User: How does this 93-residue minibinder sit on its target, a WXG100 family type VII secretion target from Lachnospiraceae?

Target: MEKKISDLDYSEIAAAINGYLNSEASIKQYVLSDLGSEVETIRKNWKGDASDKYIGKLESVYNDISNTCTALENLGVGMSREASNIYQNQ

Starting design: EEDEVEELGRRALALLEEEEDEDEETDISSRRRVARSILKALAKKLLALVREIRRDDKKDPGFDLVKRILKKMASKFFKTVIAAAEAEAEEEE

Predicted complex (target, then binder):
């Protein structure tokens, strides 16, 4: 039957979901957007093997951050869906 | 500065490594644990890269540009994690 997510735990679940979605939004807006632009600045202003090395590392970080944002979004949606399912099955 | 970004990174990791005292097996608690693991892995990678570029700094003047970009990005990420963790702590009584 209904499980004990319903009363006291709902506020904590909502806070956790909001925390992850807010973290994703902040990372997208301030980190991911700026990183792309700054990598191009490096390409234009610094040439050579050392530049290629660190551009590669920054692009790897870019991909990791992008994957993290996708994962956080999926987790937030998944937690919201699970919470809704529990309340529907009271 | 370098010390500031590293301090932020260590604090973010400490908050993410706090006890996961969840004896309850729910899909929501599992997803929360995965989210922390993902953020922790990224924080560790960023902190390691900040340390690596500091080691390499002396050989190539272009490293100042990369170092500044990385520090700015890492600082924003670490502050985001710290702020989220502190907001959750304030709601716990």
């Amino acid at each position: 039957m209904e499980k004990k997510i319903s009363d006291l735990d709902y506020s904590e679940i909502a806070a956790a979901i909001n925390g992850y979605l807010n973290s994703e939004a902040s990372i997208k807006q301030y980190v991911l957007s700026d990183l792309g632009s700054e990598v191009e600045t490096i390409r234009k202003n610094w040439k050579g093997d050392a530049s290629d090395k660190y551009i590669g590392k920054l692009e790897s970080v870019y991909n990791d951050i992008s994957n993290t944002c996708t994962a956080l979004e999926n987790l937030g949606v998944g937690m919201s869906r699970e919470a809704s399912n529990i309340y529907q099955n009271q | 500065e370098e010390d500031e970004v590293e301090e932020l990174g260590r604090r973010a990791l400490a908050l993410l490594e706090e006890e996961e005292d969840e004896d309850e097996e729910t899909d929501i608690s599992s997803r929360r644990r995965v989210a922390r693991s993902i953020l922790k892995a990224l924080a560790k990678k960023l902190l390691a890269l900040v340390r690596e570029i500091r080691r390499d700094d002396k050989k190539d003047p272009g490293f100042d540009l990369v170092k500044r970009i990385l520090k700015k990005m890492a600082s924003k990420f670490f502050k985001t994690v710290i702020a989220a963790a502190e907001a959750e702590a304030e709601e716990e009584e």

Expert: Its second and third helices lie along the target's helices. Binder Ile28, Leu42 and Met73 cover largely hydrophobic surface, while Lys45, Glu52 and Lys76 form salt bridges with target Asp64, Lys57 and Asp34. All structures and binding effects here are model predictions, and experiments might show otherwise. Each variant is compared with the parent sequence, the best design so far.

User: What happens with binder aspartate 27 to proline and arginine 31 to leucine?

Expert: This variant is predicted to bind more weakly. In the parent sequence, Asp27 lies against target Glu82, and Arg31 against target Leu75, Gly78 and Met79. The variant cannot be placed reliably, so its contacts offer no explanation.

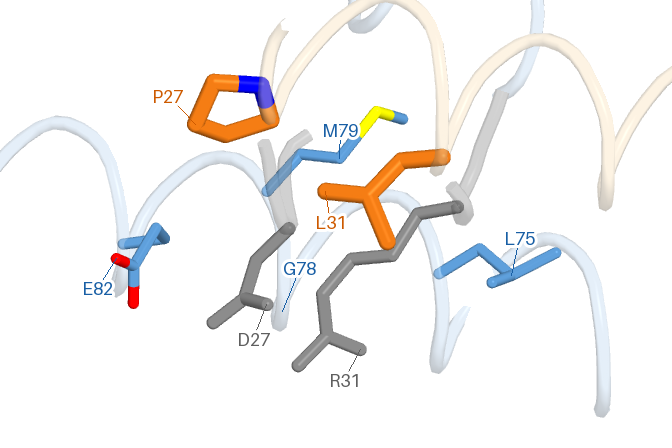
Aspartate 27 to proline and arginine 31 to leucine, overlaid on the earlier pose near target Leu75, Met79 and Glu82, with old side chains gray, new ones orange and target residues blue. In every panel, a dashed line is a polar contact in that particular model; only those that persist from model to model count as bonds in the text.

User: And lysine 45 to isoleucine, isoleucine 69 to phenylalanine and glutamate 88 to tyrosine?

Expert: Together they are expected to reduce affinity. Lys45's salt bridge to target Asp64 is removed, and a ring might crowd target Glu38 and Ile42, but the pose is too uncertain to tell.

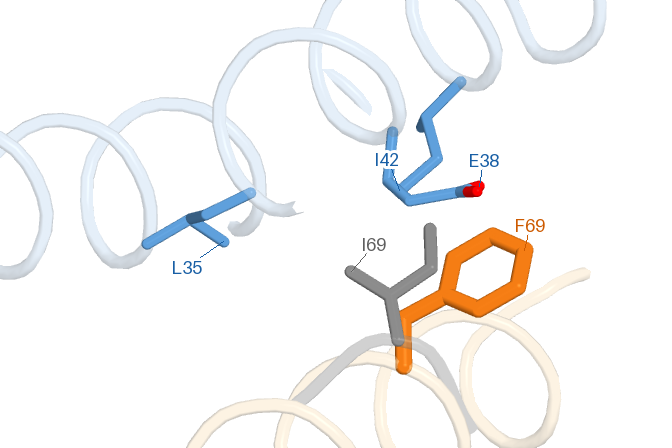
Isoleucine 69 to phenylalanine near target Leu35, Glu38 and Ile42.

User: What about alanine 84 to asparagine with glutamate 92 to leucine?

Expert: The variant is predicted to bind more tightly and becomes the parent sequence. Asn84 brushes target Gly19, Tyr20 and Ser23, where alanine grazes only Ser23. Leu92 just reaches target Glu12, so removing a negative charge may help, though these contacts are faint.

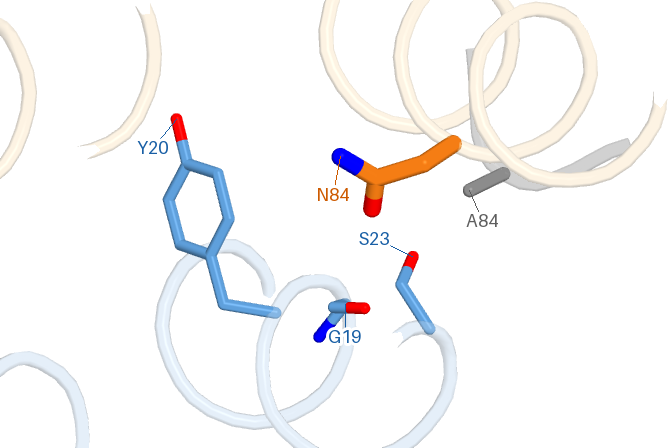
Alanine 84 to asparagine near target Gly19, Tyr20 and Ser23.

User: Glutamate 22 to isoleucine and arginine 32 to phenylalanine?

Expert: This pair is expected to enhance affinity and is kept. Arg32 only skims target Met79, whereas Phe32 nestles among target Ala16, Ile17, Tyr20 and Met79, a hydrophobic patch that plausibly prefers a ring to a charge. Neither residue at binder position 22 makes lasting contact. Elsewhere, Arg31 gains a salt bridge to target Glu82, and Glu88 a hydrogen bond to target Tyr20.

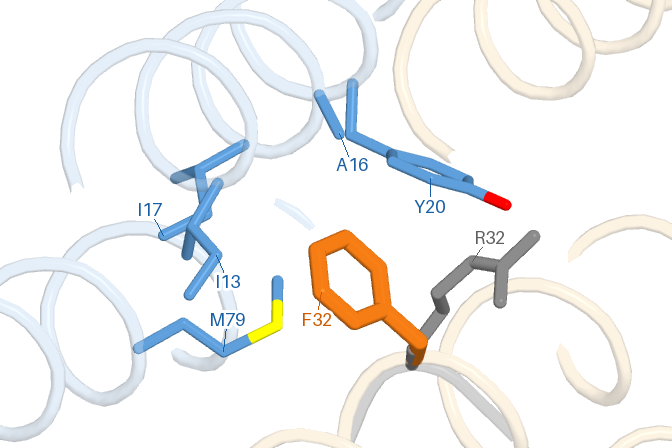
Arginine 32 to phenylalanine near target Ala16, Ile17, Tyr20 and Met79.

User: How about arginine 31 to lysine with lysine 45 to tyrosine?

Expert: The variant is predicted to bind far more weakly. Arg31 both covers target Leu75 and Met79 and pairs with Glu82, which lysine may not reproduce; Lys45 only grazes target Asp64. Without a dependable pose, the cause stays open.

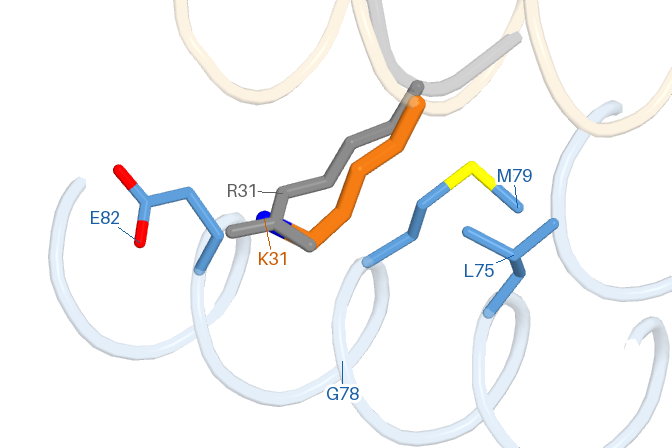
Arginine 31 to lysine near target Leu75, Met79 and Glu82.

User: What does isoleucine 53 to phenylalanine do alone?

Expert: It is expected to enhance affinity and carries forward. Isoleucine makes no consistent contact in the parent sequence, while the larger ring reaches target Tyr54 and Lys57, probably filling a gap.

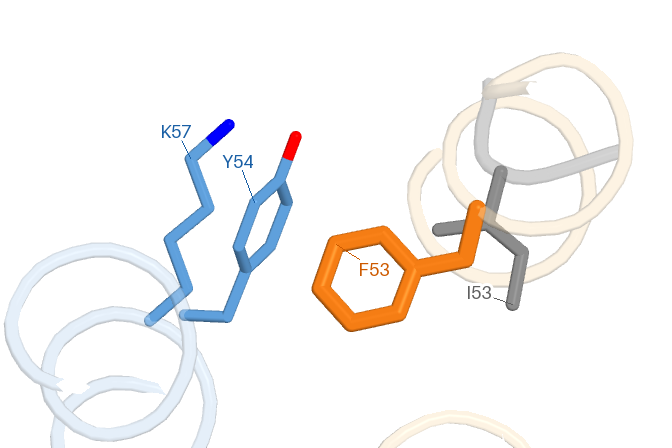
Isoleucine 53 to phenylalanine near target Tyr54 and Lys57.

User: And phenylalanine 32 to lysine, threonine 80 to isoleucine and asparagine 84 to leucine?

Expert: This combination is predicted to bind more weakly. Lys32 keeps only target Tyr20 from the ring's hydrophobic patch. That loss probably outweighs Ile80 adding target Ser26 and Leu84 settling against target Gly19 and Tyr20.

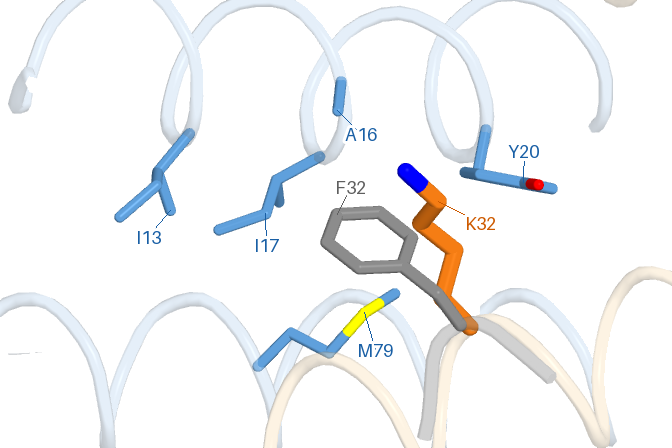
Phenylalanine 32 to lysine near target Ala16, Ile17, Tyr20 and Met79.

User: Aspartate 27 to leucine with isoleucine 69 to leucine?

Expert: Predicted affinity is about the same, and neither is kept. Leu27 removes a like charge beside target Glu82, and Leu69 adds target Leu35 to its neighbours, without apparent net benefit.

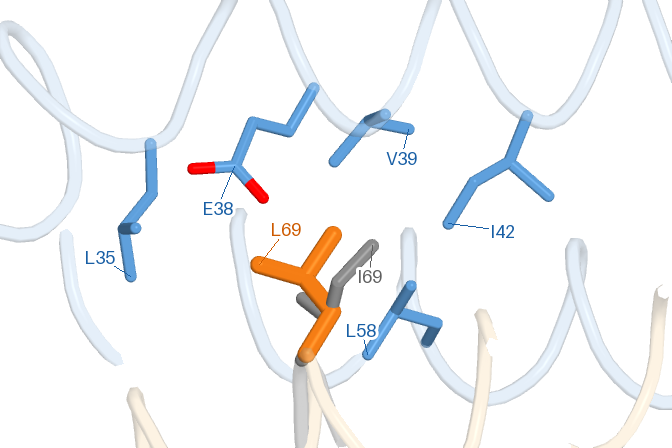
Isoleucine 69 to leucine near target Leu35, Glu38 and Ile42.

User: What about leucine 42 to methionine and glutamate 88 to aspartate?

Expert: They are expected to reduce affinity sharply. Binder Met42 trades target Thr68 for Asp64, and the shorter Asp88 loses the hydrogen bond to target Tyr20. Binder Asp56 also loses its bond to target Tyr54. Any of these losses could contribute.

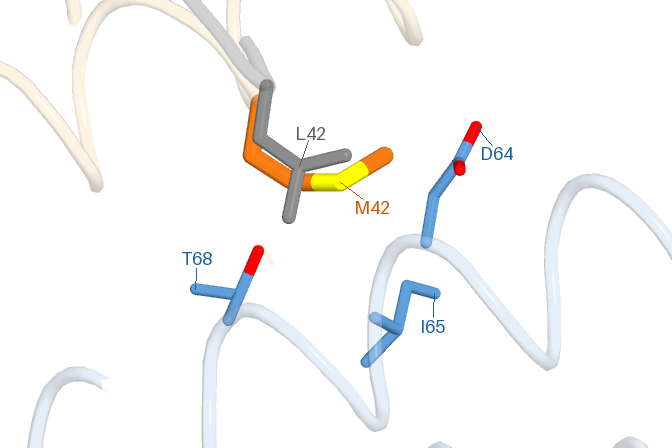
Leucine 42 to methionine near target Asp64, Ile65 and Thr68.

User: Glutamate 24 to aspartate, leucine 49 to threonine and threonine 80 to isoleucine?

Expert: With these, the design is predicted to bind more tightly, so all three stay. Unlike Glu24, Asp24 hydrogen-bonds to the backbone of target Ile5 and Ser6, possibly anchoring the binder's loop. Ile80 adds target Ser26 to Ser23 and Ile27, while Thr49 has a looser hold than leucine on target Val61. Their contributions cannot be separated.

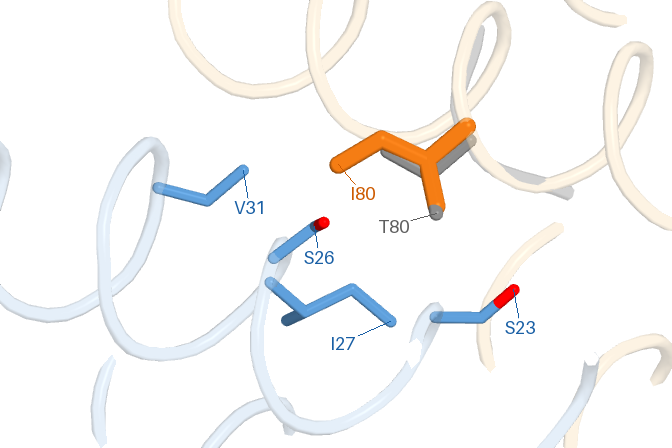
Threonine 80 to isoleucine near target Ser23, Ser26 and Ile27.

User: How do phenylalanine 63 to isoleucine and glutamate 93 to serine fare?

Expert: They are expected to enhance affinity and join the parent sequence. Ile63 meets target Trp46 as well as Tyr54, suggesting that a branched side chain fits there better than the ring. Ser93 gives up a backbone hydrogen bond to target Lys3.

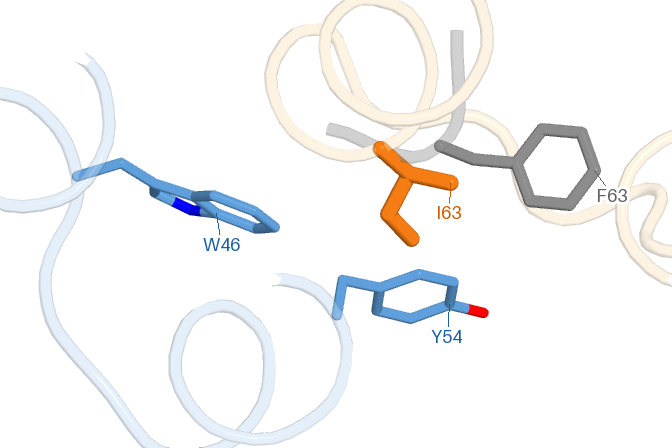
Phenylalanine 63 to isoleucine near target Trp46 and Tyr54.

User: And leucine 42 to glutamine with methionine 73 to asparagine?

Expert: Little change in affinity is predicted, so the parent sequence stands. Gln42 adds a hydrogen bond to target Thr68. Asn73 gains one to target Glu38 but loses Val31 and Asp34, so polar gains may offset lost packing.

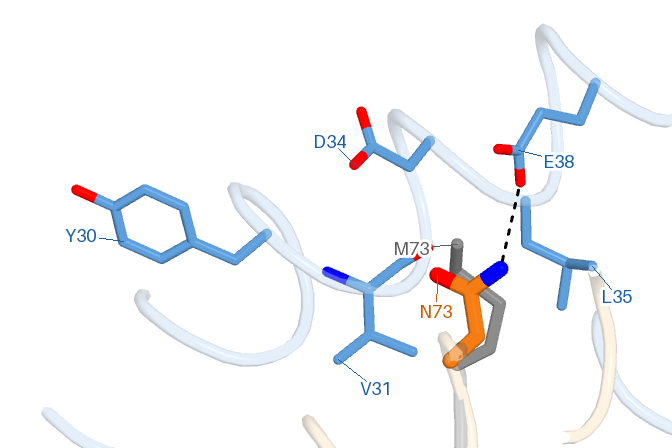
Methionine 73 to asparagine near target Val31, Asp34, Leu35 and Glu38.

User: Aspartate 27 to proline, leucine 42 to glutamine and glutamate 91 to methionine?

Expert: This variant is predicted to bind more tightly and is carried forward. Glu91 contacts only target Ala15, whereas Met91 also covers Leu8, Glu12 and Ala16, a surface likely to suit an uncharged, flexible chain. Gln42 keeps leucine's neighbours and hydrogen-bonds to target Thr68. Pro27, like aspartate, only brushes target Glu82.

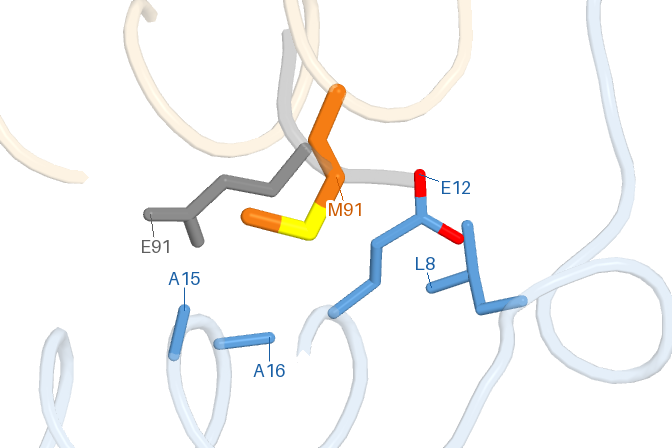
Glutamate 91 to methionine near target Leu8, Glu12, Ala15 and Ala16.

User: What about phenylalanine 32 to tyrosine and leucine 70 to phenylalanine?

Expert: The pair is expected to reduce affinity. Tyr32 loses target Ile17, perhaps because its hydroxyl suits that hydrophobic spot poorly. Phe70 adds target Leu58 to Val61, but its bulk might disturb nearby packing.

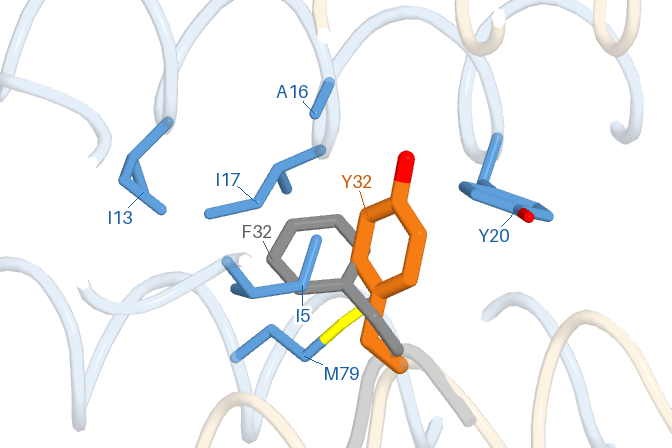
Phenylalanine 32 to tyrosine near target Ile17, Tyr20 and Met79.

User: Aspartate 23 to valine, phenylalanine 32 to asparagine and glutamate 52 to tyrosine?

Expert: The result is predicted to bind much more weakly. Small, polar Asn32 retains only target Tyr20, Tyr52 replaces a salt bridge to target Lys57 with packing, and Val23 loses a faint contact with target Lys4. Asp24's bonds to the target backbone also disappear, so several losses probably combine.

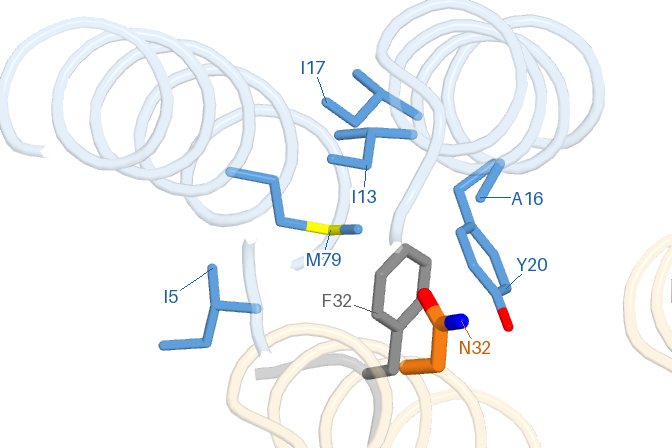
Phenylalanine 32 to asparagine near target Ile17, Tyr20 and Met79.

User: And phenylalanine 77 to tyrosine with serine 93 to valine?

Expert: Affinity is expected to stay about level, and neither is adopted. Either ring rests against target Ile27, and binder position 93 remains marginal beside target Lys3.

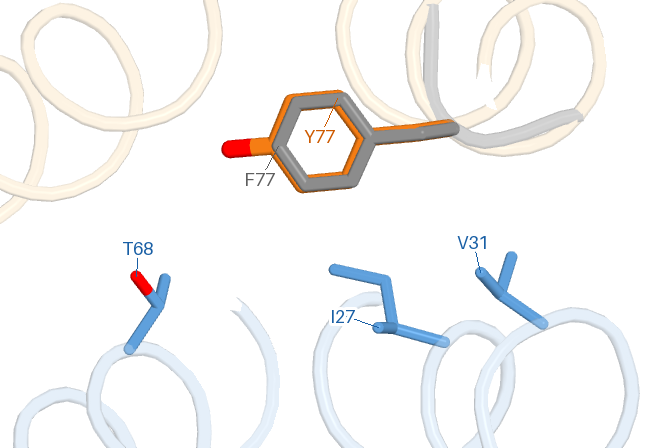
Phenylalanine 77 to tyrosine near target Ile27, Val31 and Thr68.

User: What does isoleucine 80 to tryptophan do?

Expert: This substitution is expected to reduce affinity. Trp80 trades target Ser23 for Tyr20 and hydrogen-bonds to Ser26's backbone, but binder contacts with target Ile5, Ile17 and Ala71 drop away elsewhere. The large ring may shift the whole binder.

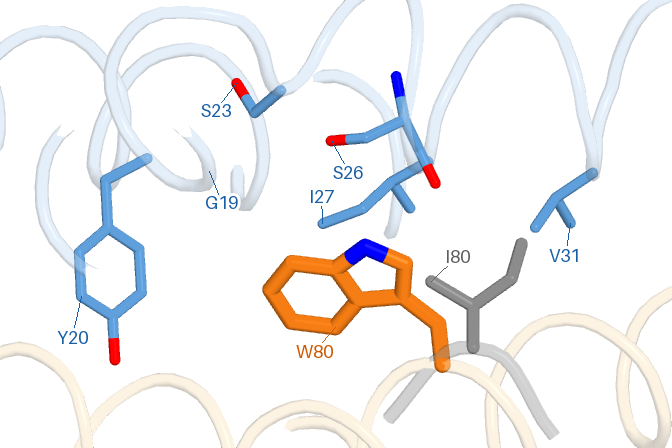
Isoleucine 80 to tryptophan near target Tyr20, Ser23, Ser26 and Ile27.

User: Asparagine 84 to alanine and leucine 92 to glutamate?

Expert: With these starting residues restored, the design is predicted to bind more weakly. Ala84 touches target Tyr20 instead of Gly19. Glu92 still hydrogen-bonds to target Lys3 but loses leucine's packing against Lys3, Ile5 and Leu8, suggesting that this stretch prefers a hydrophobic partner.

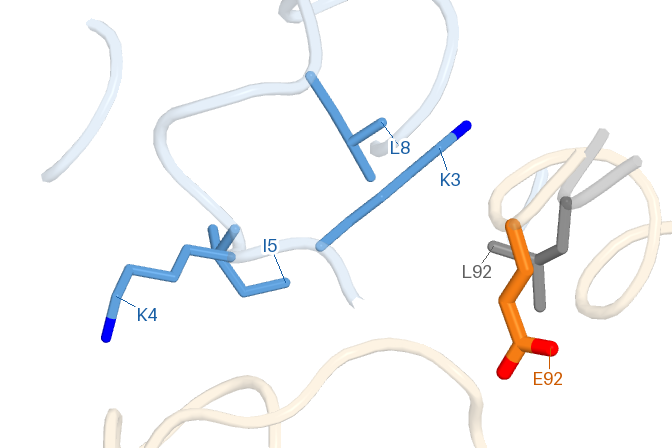
Leucine 92 to glutamate near target Lys3, Ile5 and Leu8.

User: How about serine 29 to glycine?

Expert: Predicted binding is essentially unchanged, so serine stays. Glycine loosens the contact with target Ile5, but binder Ile28 picks it up, perhaps compensating.

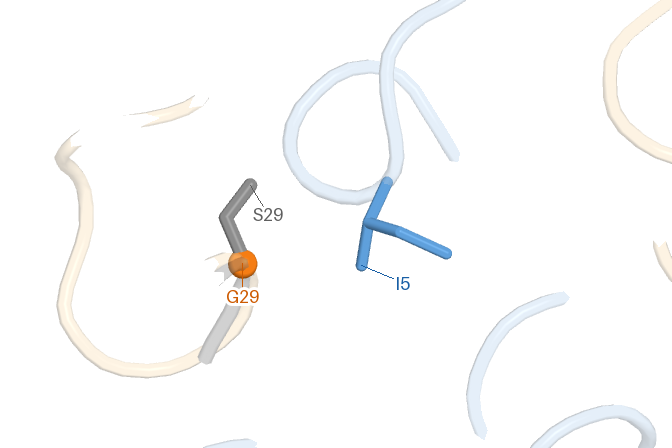
Serine 29 to glycine near target Ile5.

User: Which design is best overall?

Expert: The parent sequence that acquires Pro27, Gln42 and Met91 is best, and is predicted to bind far more tightly than the start. It also carries Ile22, Asp24, Phe32, Thr49, Phe53, Ile63, Ile80, Asn84, Leu92 and Ser93.

Final design: EEDEVEELGRRALALLEEEEDIDDETPISSRFRVARSILKAQAKKLLATVREFRRDDKKDPGIDLVKRILKKMASKFFKIVIANAEAEAEMLS

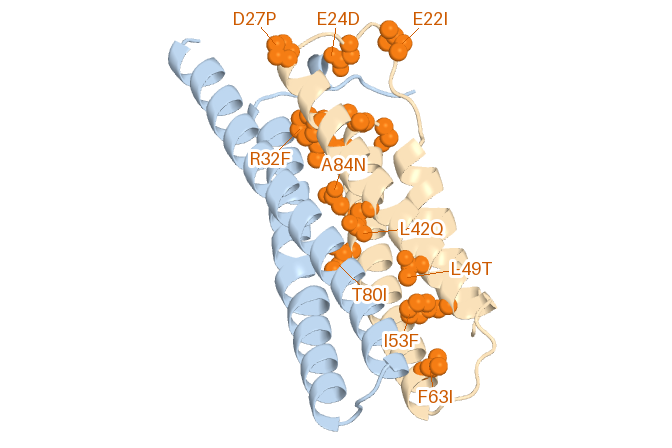
The final complex, with the target pale blue, the binder pale orange and side chains that differ from the start as orange spheres.

User: What does this target want from a binder?

Expert: The predictions favor broad hydrophobic coverage: phenylalanine at binder position 32 against target Ala16, Ile17, Tyr20 and Met79; Phe53 by target Lys57; branched Ile63 by target Trp46 and Tyr54; Ile80 by target Ile27; and nonpolar Met91 and Leu92 over the target's N-terminal stretch.

They also favor polar side chains of suitable reach: Asp24 to the backbone of target Ile5 and Ser6, Arg31 to target Glu82, Gln42 to target Thr68, and Glu88 to target Tyr20. Binder Lys45, Glu52 and Lys76 add salt bridges.

They disfavor tryptophan at binder position 80, and variants that put polar or charged groups at 32, replace Arg31 or Lys45, or lose Glu88. Only Phe53's predicted benefit and Trp80's predicted cost are isolated by single substitutions; the other preferences are inferred from combinations and contacts.